Designing a minibinder against a Halomonas DUF3168 protein

This site asks a small helical protein to cover a surface of mixed chemistry. Aliphatic side chains and aromatic rings lie beside aspartates, hydroxyl groups and exposed backbone, spread over a helix, strands and loops. A binder has to bury the nonpolar parts without leaving the polar ones short of partners.

The target is a DUF3168 domain-containing protein from Halomonas, with this sequence: MITDFYYICSQSSELQALLNDSNNDIKIFPILAPQGTGYPYIKYQTISVTTYSLLAHDDVADQVRVQVDIFAKKYSDTTSIAKEIRKTFKDLAKVEFRFEDFDNTALVYRYSLEIQFIQDVDFT

The starting design is a 65-residue minibinder: SFLDKFTPAELQTIIRTLERILRALIRMAKQAIKRGDEKAQDTLAKMMHEVNKLHPRARDVKAAQ

Predicted structure:
Amino acid sequence: MITDFYYICSQSSELQALLNDSNNDIKIFPILAPQGTGYPYIKYQTISVTTYSLLAHDDVADQVRVQVDIFAKKYSDTTSIAKEIRKTFKDLAKVEFRFEDFDNTALVYRYSLEIQFIQDVDFT
Amino acid sequence: SFLDKFTPAELQTIIRTLERILRALIRMAKQAIKRGDEKAQDTLAKMMHEVNKLHPRARDVKAAQ
């Protein structure tokens, strides 16, 4: 499920309104953003996949942890996008705050979340 | 959409292929970061973005069938 974060976000008109570029492409990028990408934008990456054996060894589930970094020139833009991510994933995943900082060279805020998905594993 | 002309099995093949491509691009991006290759990083960022844009289109068309 390498693209589930992107796919889910791409279905949200509210996130599109906050993150679309002038071509109506949502500015959410795996690992790296293209040079010259305007703010705000998101980079994401998978941190880990952990497999659970619950109750019986046939009941297997994966926990997928995704780091989500929001970059913006205004702090309020980071918190608005983070709130919308929390709404989007409310019934789908656990969303935890990681950290926030400010890049004094680029003059941008970074707001970092971790999103934790649980998904059933097919045995076939 | 031209994707509407594909069968569910063909769409599943396209989806799996895009996922394999994205995994390979991610490995290459990590290597480019490690070696400090900024030109490769930018090229790979653009390629990964294009794959991410196409992947949900294929998933949505398949789900509608």

All structures and outcomes here come from computation, so every effect on binding is a prediction and not a measurement. Each variant is made from and compared with the reference, meaning the best design so far, which at first is the starting design. Mutations always refer to the binder.

Variant 1. L22F and A29I both enlarge side chains on the binder's first helix. Leu22 rests against target Ile2, while Ala29 only grazes target Leu32. The variant scores far below the reference and is dropped. Phe22 reaches target Met1, Ile2 and Pro30, and Ile29 meets target Ile31 and Leu32, but the second helix loses contacts with target Tyr6, Leu32 and Ala33. Added bulk on one helix may unseat the other, though neither mutation can be blamed individually.

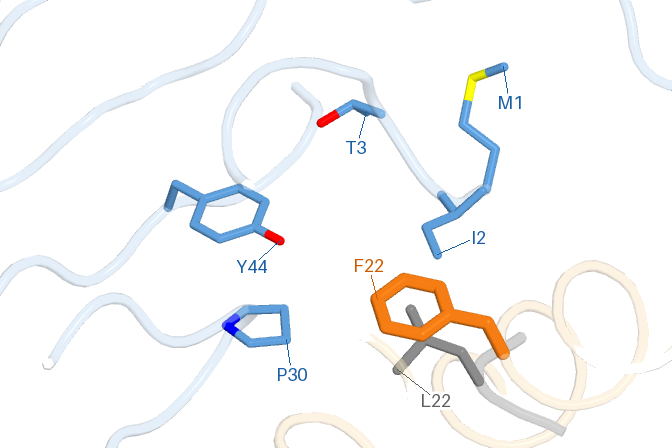
L22F near target Met1, Ile2 and Pro30, with the old side chain in gray, the new one in orange and target residues in blue. These views use one predicted model apiece and draw its polar contacts as dashes; the description keeps to bonds found in a majority of the models.

Variant 2. Q12E changes a glutamine with no lasting target contact, and H55D replaces a histidine lying against target Thr3. The modelled interface improves, and both mutations enter the reference. Glu12 stays out of contact, and Asp55 merely brushes target Thr3 and Tyr7. Nearby, binder Arg57 gains a salt bridge to target Asp4 and packs on Tyr7, and binder Ala58 meets target Tyr6, while binder Pro56 leaves both tyrosines and Met48 leaves target Leu32. The gain may come from this rearrangement, but the two mutations are not separated.

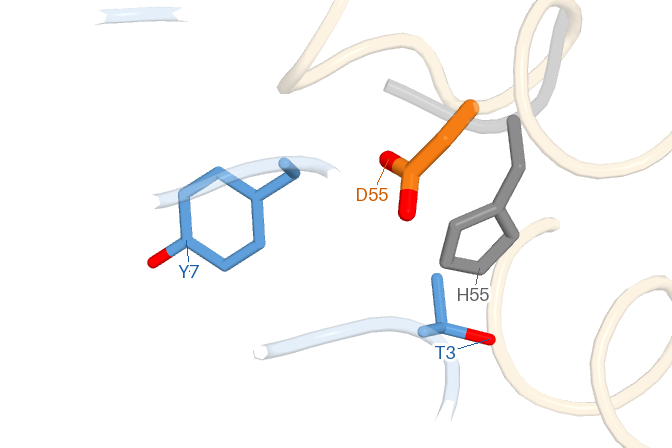
H55D beside target Thr3 and Tyr7.

Variant 3. D42N and N52L alter two polar residues on the second helix. Asp42 hydrogen-bonds to the backbone of target Gln35, and Asn52 lies against target Tyr6 and hydrogen-bonds to Tyr44. The variant scores about level with the reference, which stays. Asn42 keeps the backbone bond, while Leu52 gives up the bond to Tyr44 and packs among target Thr3, Tyr6 and Pro30. Broader nonpolar contact plausibly makes up for the lost bond.

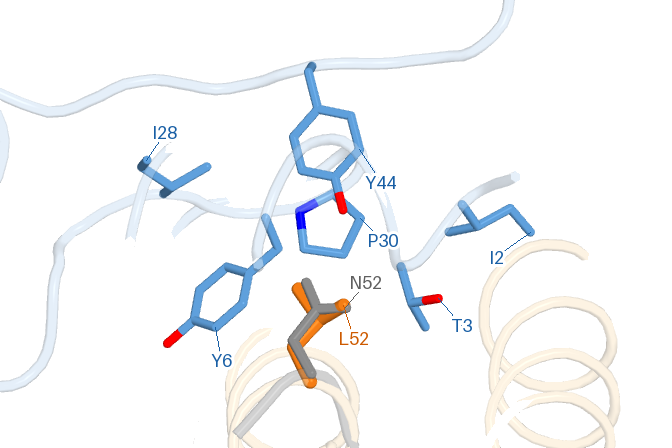
N52L among target Thr3, Tyr6, Pro30 and Tyr44.

Variant 4. N52A shortens the same asparagine, the partner of target Tyr6 and Tyr44, to a methyl group. The modelled interface deteriorates sharply, and the mutation is discarded. Ala52 still touches Tyr6 but has no bond to Tyr44, and small gains elsewhere do not compensate. Since leucine also lacks that bond, the likely problem is that alanine offers neither a polar group nor enough volume to fill the space.

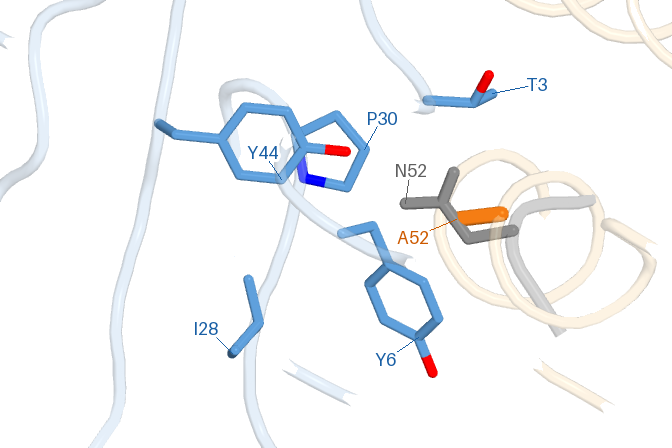
N52A near target Tyr6, Pro30 and Tyr44.

Variant 5. L22F is now paired with D42E, changing the leucine associated with target Ile2 and the aspartate bonded to the backbone of target Gln35. The result scores far below the reference and is set aside. The model cannot place this binder with confidence, so there are no new contacts to interpret. Both variants containing Phe22 fare badly, which casts suspicion on the ring, but each carries a second mutation.

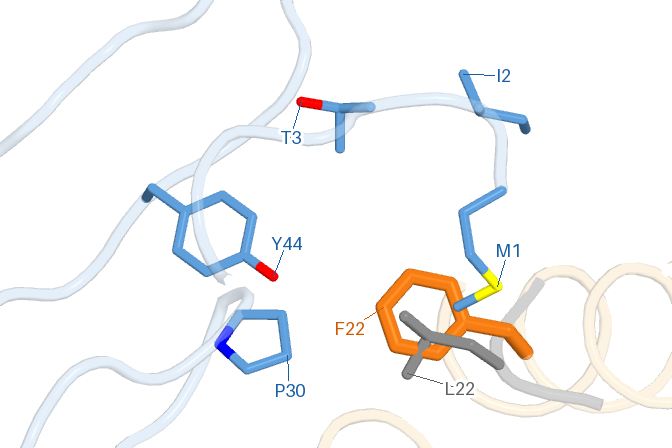
L22F with target Met1, Ile2, Thr3, Pro30 and Tyr44.

Variant 6. D42T puts a branched side chain in place of the aspartate at target Gln35, and M48Y replaces a methionine that packs against target Pro30. The modelled interface deteriorates severely, and neither is kept. Again no reliable binding arrangement emerges. Threonine might miss the backbone bond, or a rigid tyrosine might not fit where flexible methionine does; this pairing cannot distinguish the two.

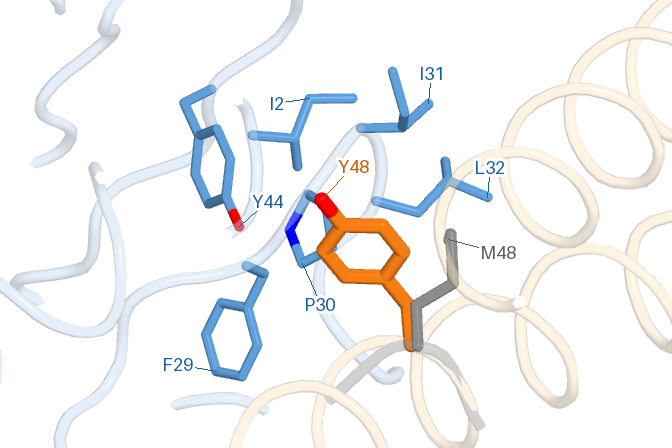
M48Y laid onto the earlier design's pose, near target Pro30, Ile31 and Leu32.

Variant 7. D60N removes the charge from an aspartate that bonded to target Tyr7 in the starting design but has no steady partner in the reference. The modelled interface is essentially unchanged, so the reference stands. Asn60 also lacks a partner, and the only addition is a hydrogen bond from binder Arg57 to target Thr3. A similarly sized side chain outside the contact area would be expected to matter little.

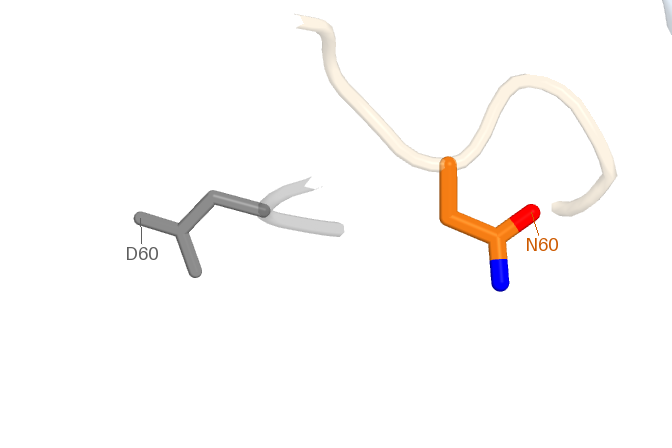
D60N with the old binder laid onto the new pose, and no target residue close enough to draw.

Variant 8. E38D shortens a glutamate that scarcely reaches target Gln35, and K53Q neutralizes the lysine that forms a salt bridge with target Asp25. This variant scores far below the reference and goes no further. Its placement on the target is uncertain. Loss of the charge pair is the more natural explanation, given how little Glu38 touches, but that remains an inference.

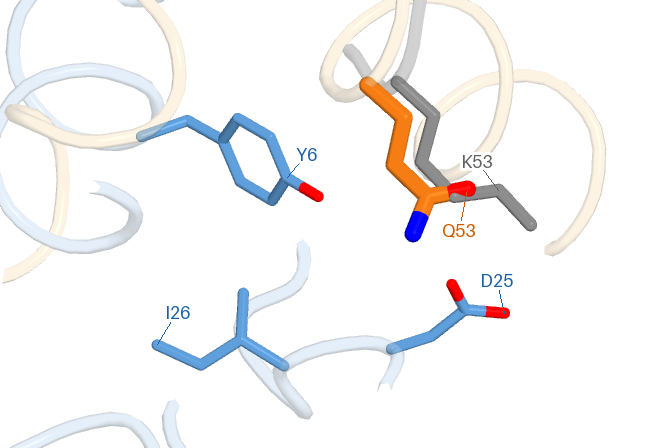
K53Q laid onto the earlier design's pose, near target Tyr6, Asp25 and Ile26.

Variant 9. K46E reverses the charge of a lysine lying on target Pro34, and H49A removes a ring that rests on target Phe29. The modelled interface deteriorates greatly, and both are dropped. Glu46 and Ala49 still touch the same partners, so the contacts alone do not explain the result. Alanine presumably covers less of Phe29, and added negative charge may be unwelcome on an acidic target.

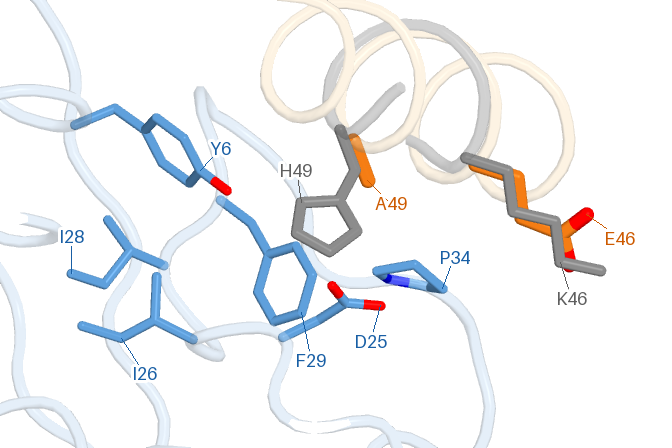
H49A and K46E, with target residues including Phe29 and Pro34.

Variant 10. A58V enlarges an alanine that contacts target Tyr6 and Tyr7, and D60N again changes the unpartnered aspartate. The variant scores above the reference and replaces it, carrying both mutations forward. Val58 packs on the same two rings, and Asn60 still has no steady contact. Because D60N alone made little difference, valine is the likelier source of the gain, perhaps by covering more aromatic surface.

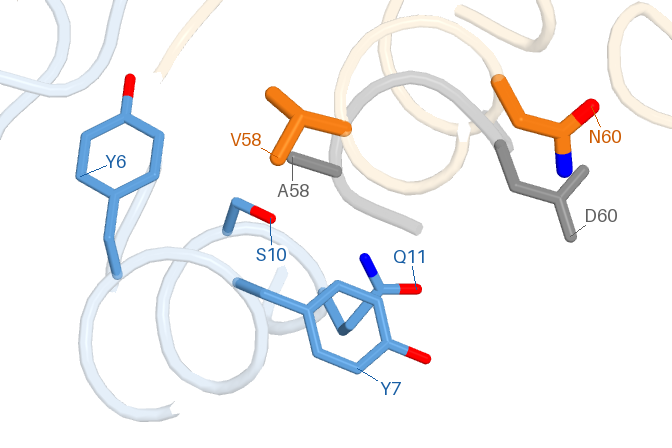
A58V and D60N near target Tyr6, Tyr7, Ser10 and Gln11.

Variant 11. R23K exchanges one long cationic side chain for another, where Arg23 lies against target Ile2. The variant scores on a par with the reference and is not adopted. Lys23 makes the same contact. Isoleucine offers no charge to pair with, so the hydrocarbon stem that both residues share probably does the work.

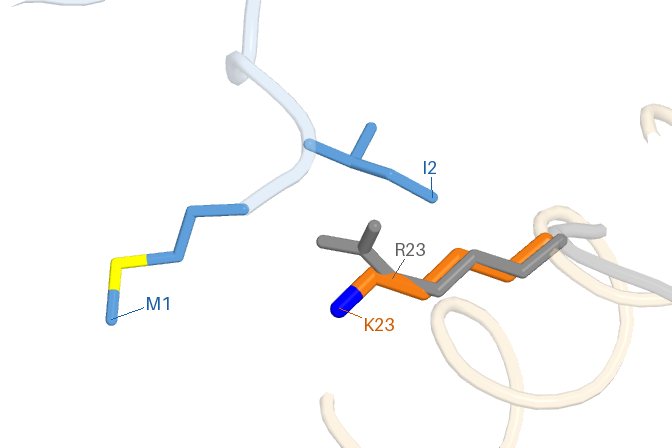
R23K beside target Met1 and Ile2.

Variant 12. N52Q adds one methylene to the asparagine that meets target Tyr6 and Tyr44. The modelled interface holds steady, and the reference keeps Asn52. Gln52 preserves both interactions, touches target Pro30 and hydrogen-bonds to the backbone of target Ile28, while binder Lys62 loses a bond to the backbone of target Asn23. The site evidently has room for a longer amide, although the extra contacts bring no net predicted benefit.

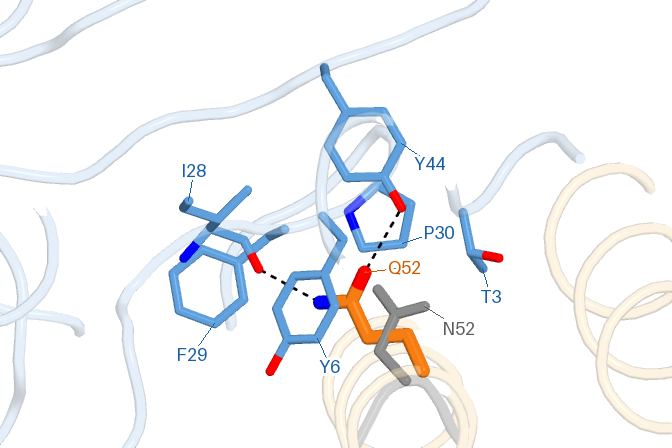
N52Q among target Tyr6, Ile28, Pro30 and Tyr44.

Variant 13. K53H replaces the lysine paired with target Asp25 by a shorter, mostly neutral histidine. The variant scores far below the reference and is rejected. His53 hydrogen-bonds to Asp25, but the salt bridge is gone, and binder Arg57 and Val58 lose their tyrosine contacts. Taken with variant 8, this single mutation suggests that position 53 needs a positive charge with sufficient reach, and that a hydrogen bond is no substitute.

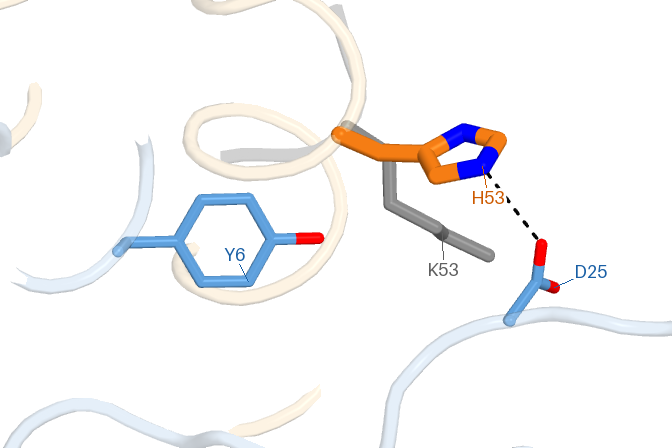
K53H near target Tyr6 and Asp25.

Variant 14. P56A replaces a proline in the second helix that has no persistent target contact in the reference. The modelled interface improves, and Ala56 joins the reference. It packs on target Tyr6 and Tyr7 as binder Arg57 and Val58 withdraw from them, and binder Glu19 and Asp55 gain hydrogen bonds to target Thr3. Proline cannot donate a backbone hydrogen bond, so alanine probably allows a more regular helix, which presents different residues to the rings.

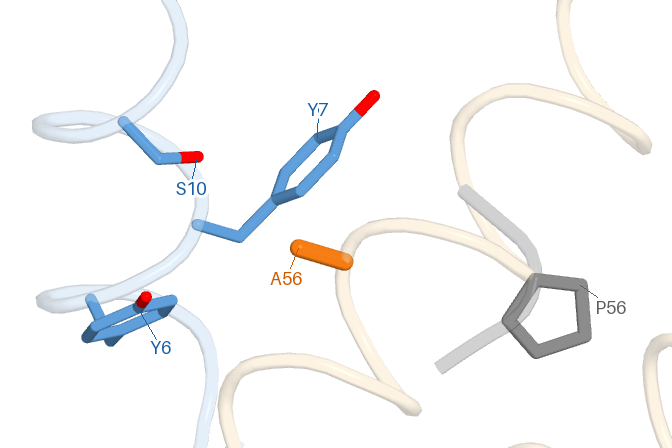
P56A near target Tyr6, Tyr7 and Ser10, with the old binder laid onto the new pose.

Variant 15. Q41M substitutes a nonpolar side chain for a glutamine resting on target Leu32. The variant scores much like the reference, which is retained. Met41 touches the same leucine and gains no other partner. The contact seems to depend on the carbon chain, with little preference for what lies at its tip.

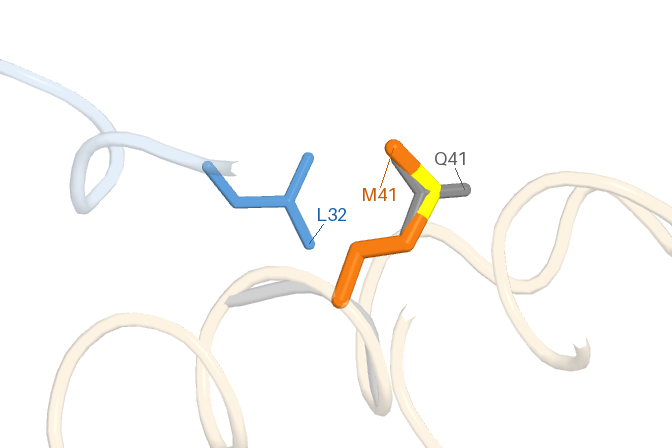
Q41M beside target Leu32.

Variant 16. A29G removes a methyl group that barely reaches target Leu32, and Q41E gives a charge to the glutamine packed on that leucine. The modelled interface shows no real change, and neither mutation is kept. Gly29 skims target Ile31 and Leu32, and Glu41 maintains its packing, while binder Glu19 loses its bond to target Thr3 and gains contact with Ile2. Both mutated positions appear tolerant of these changes.

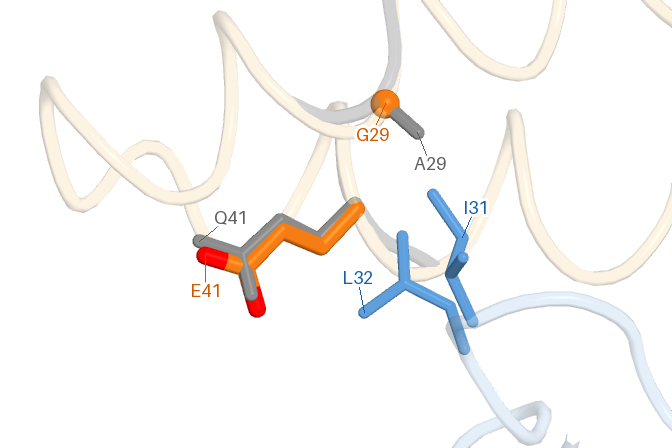
Q41E and A29G near target Ile31 and Leu32.

The best design is variant 14, which carries Q12E, H55D, P56A, A58V and D60N. It scores far above the starting design, and its interface is predicted with confidence. Its sequence is: SFLDKFTPAELETIIRTLERILRALIRMAKQAIKRGDEKAQDTLAKMMHEVNKLDARVRNVKAAQ

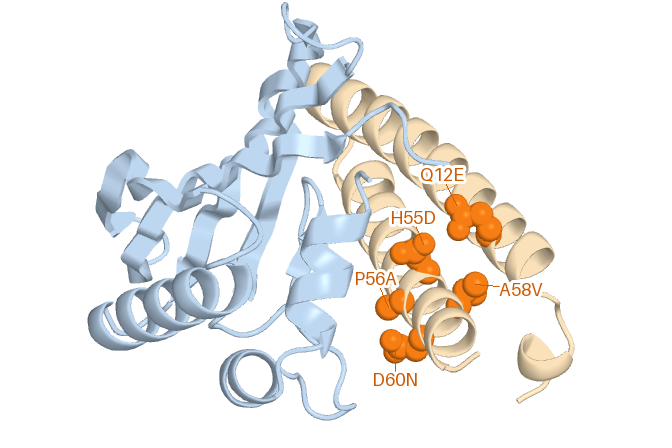
The final complex, with the target in pale blue, the binder in pale orange and side chains that differ from the start as orange spheres.

The predictions favor a binder that covers the target's nonpolar stretch from Phe29 to Pro34 with closely fitting side chains. Binder Ile26, Ile33, Ala45, Lys46, Met48 and His49 do this, while Leu22 and Arg23 cover target Ile2. Positions 23 and 41 accept other side chains with a similar carbon stem.

Among the polar contacts, the clearest predicted requirement is binder Lys53 opposite target Asp25. Position 52 needs a medium-sized residue against target Tyr6, either an amide that bonds to Tyr44 or, apparently, leucine. At position 42, aspartate or asparagine can bond to the backbone of target Gln35.

Along the target's helix, the predictions favor alanine over proline at binder position 56, packed on Tyr6 and Tyr7. In that arrangement binder Glu19, Asp55 and Arg59 hydrogen-bond to target Thr3, Arg59 pairs with target Asp4, and Asn60 bonds to target Tyr7 and Gln11.

The predictions argue against removing the charge at position 53 or shrinking position 52 to alanine. Larger aromatic residues at 22 or 48, isoleucine at 29, glutamate or threonine at 42, and K46E with H49A also look risky, although these were seen only in combinations.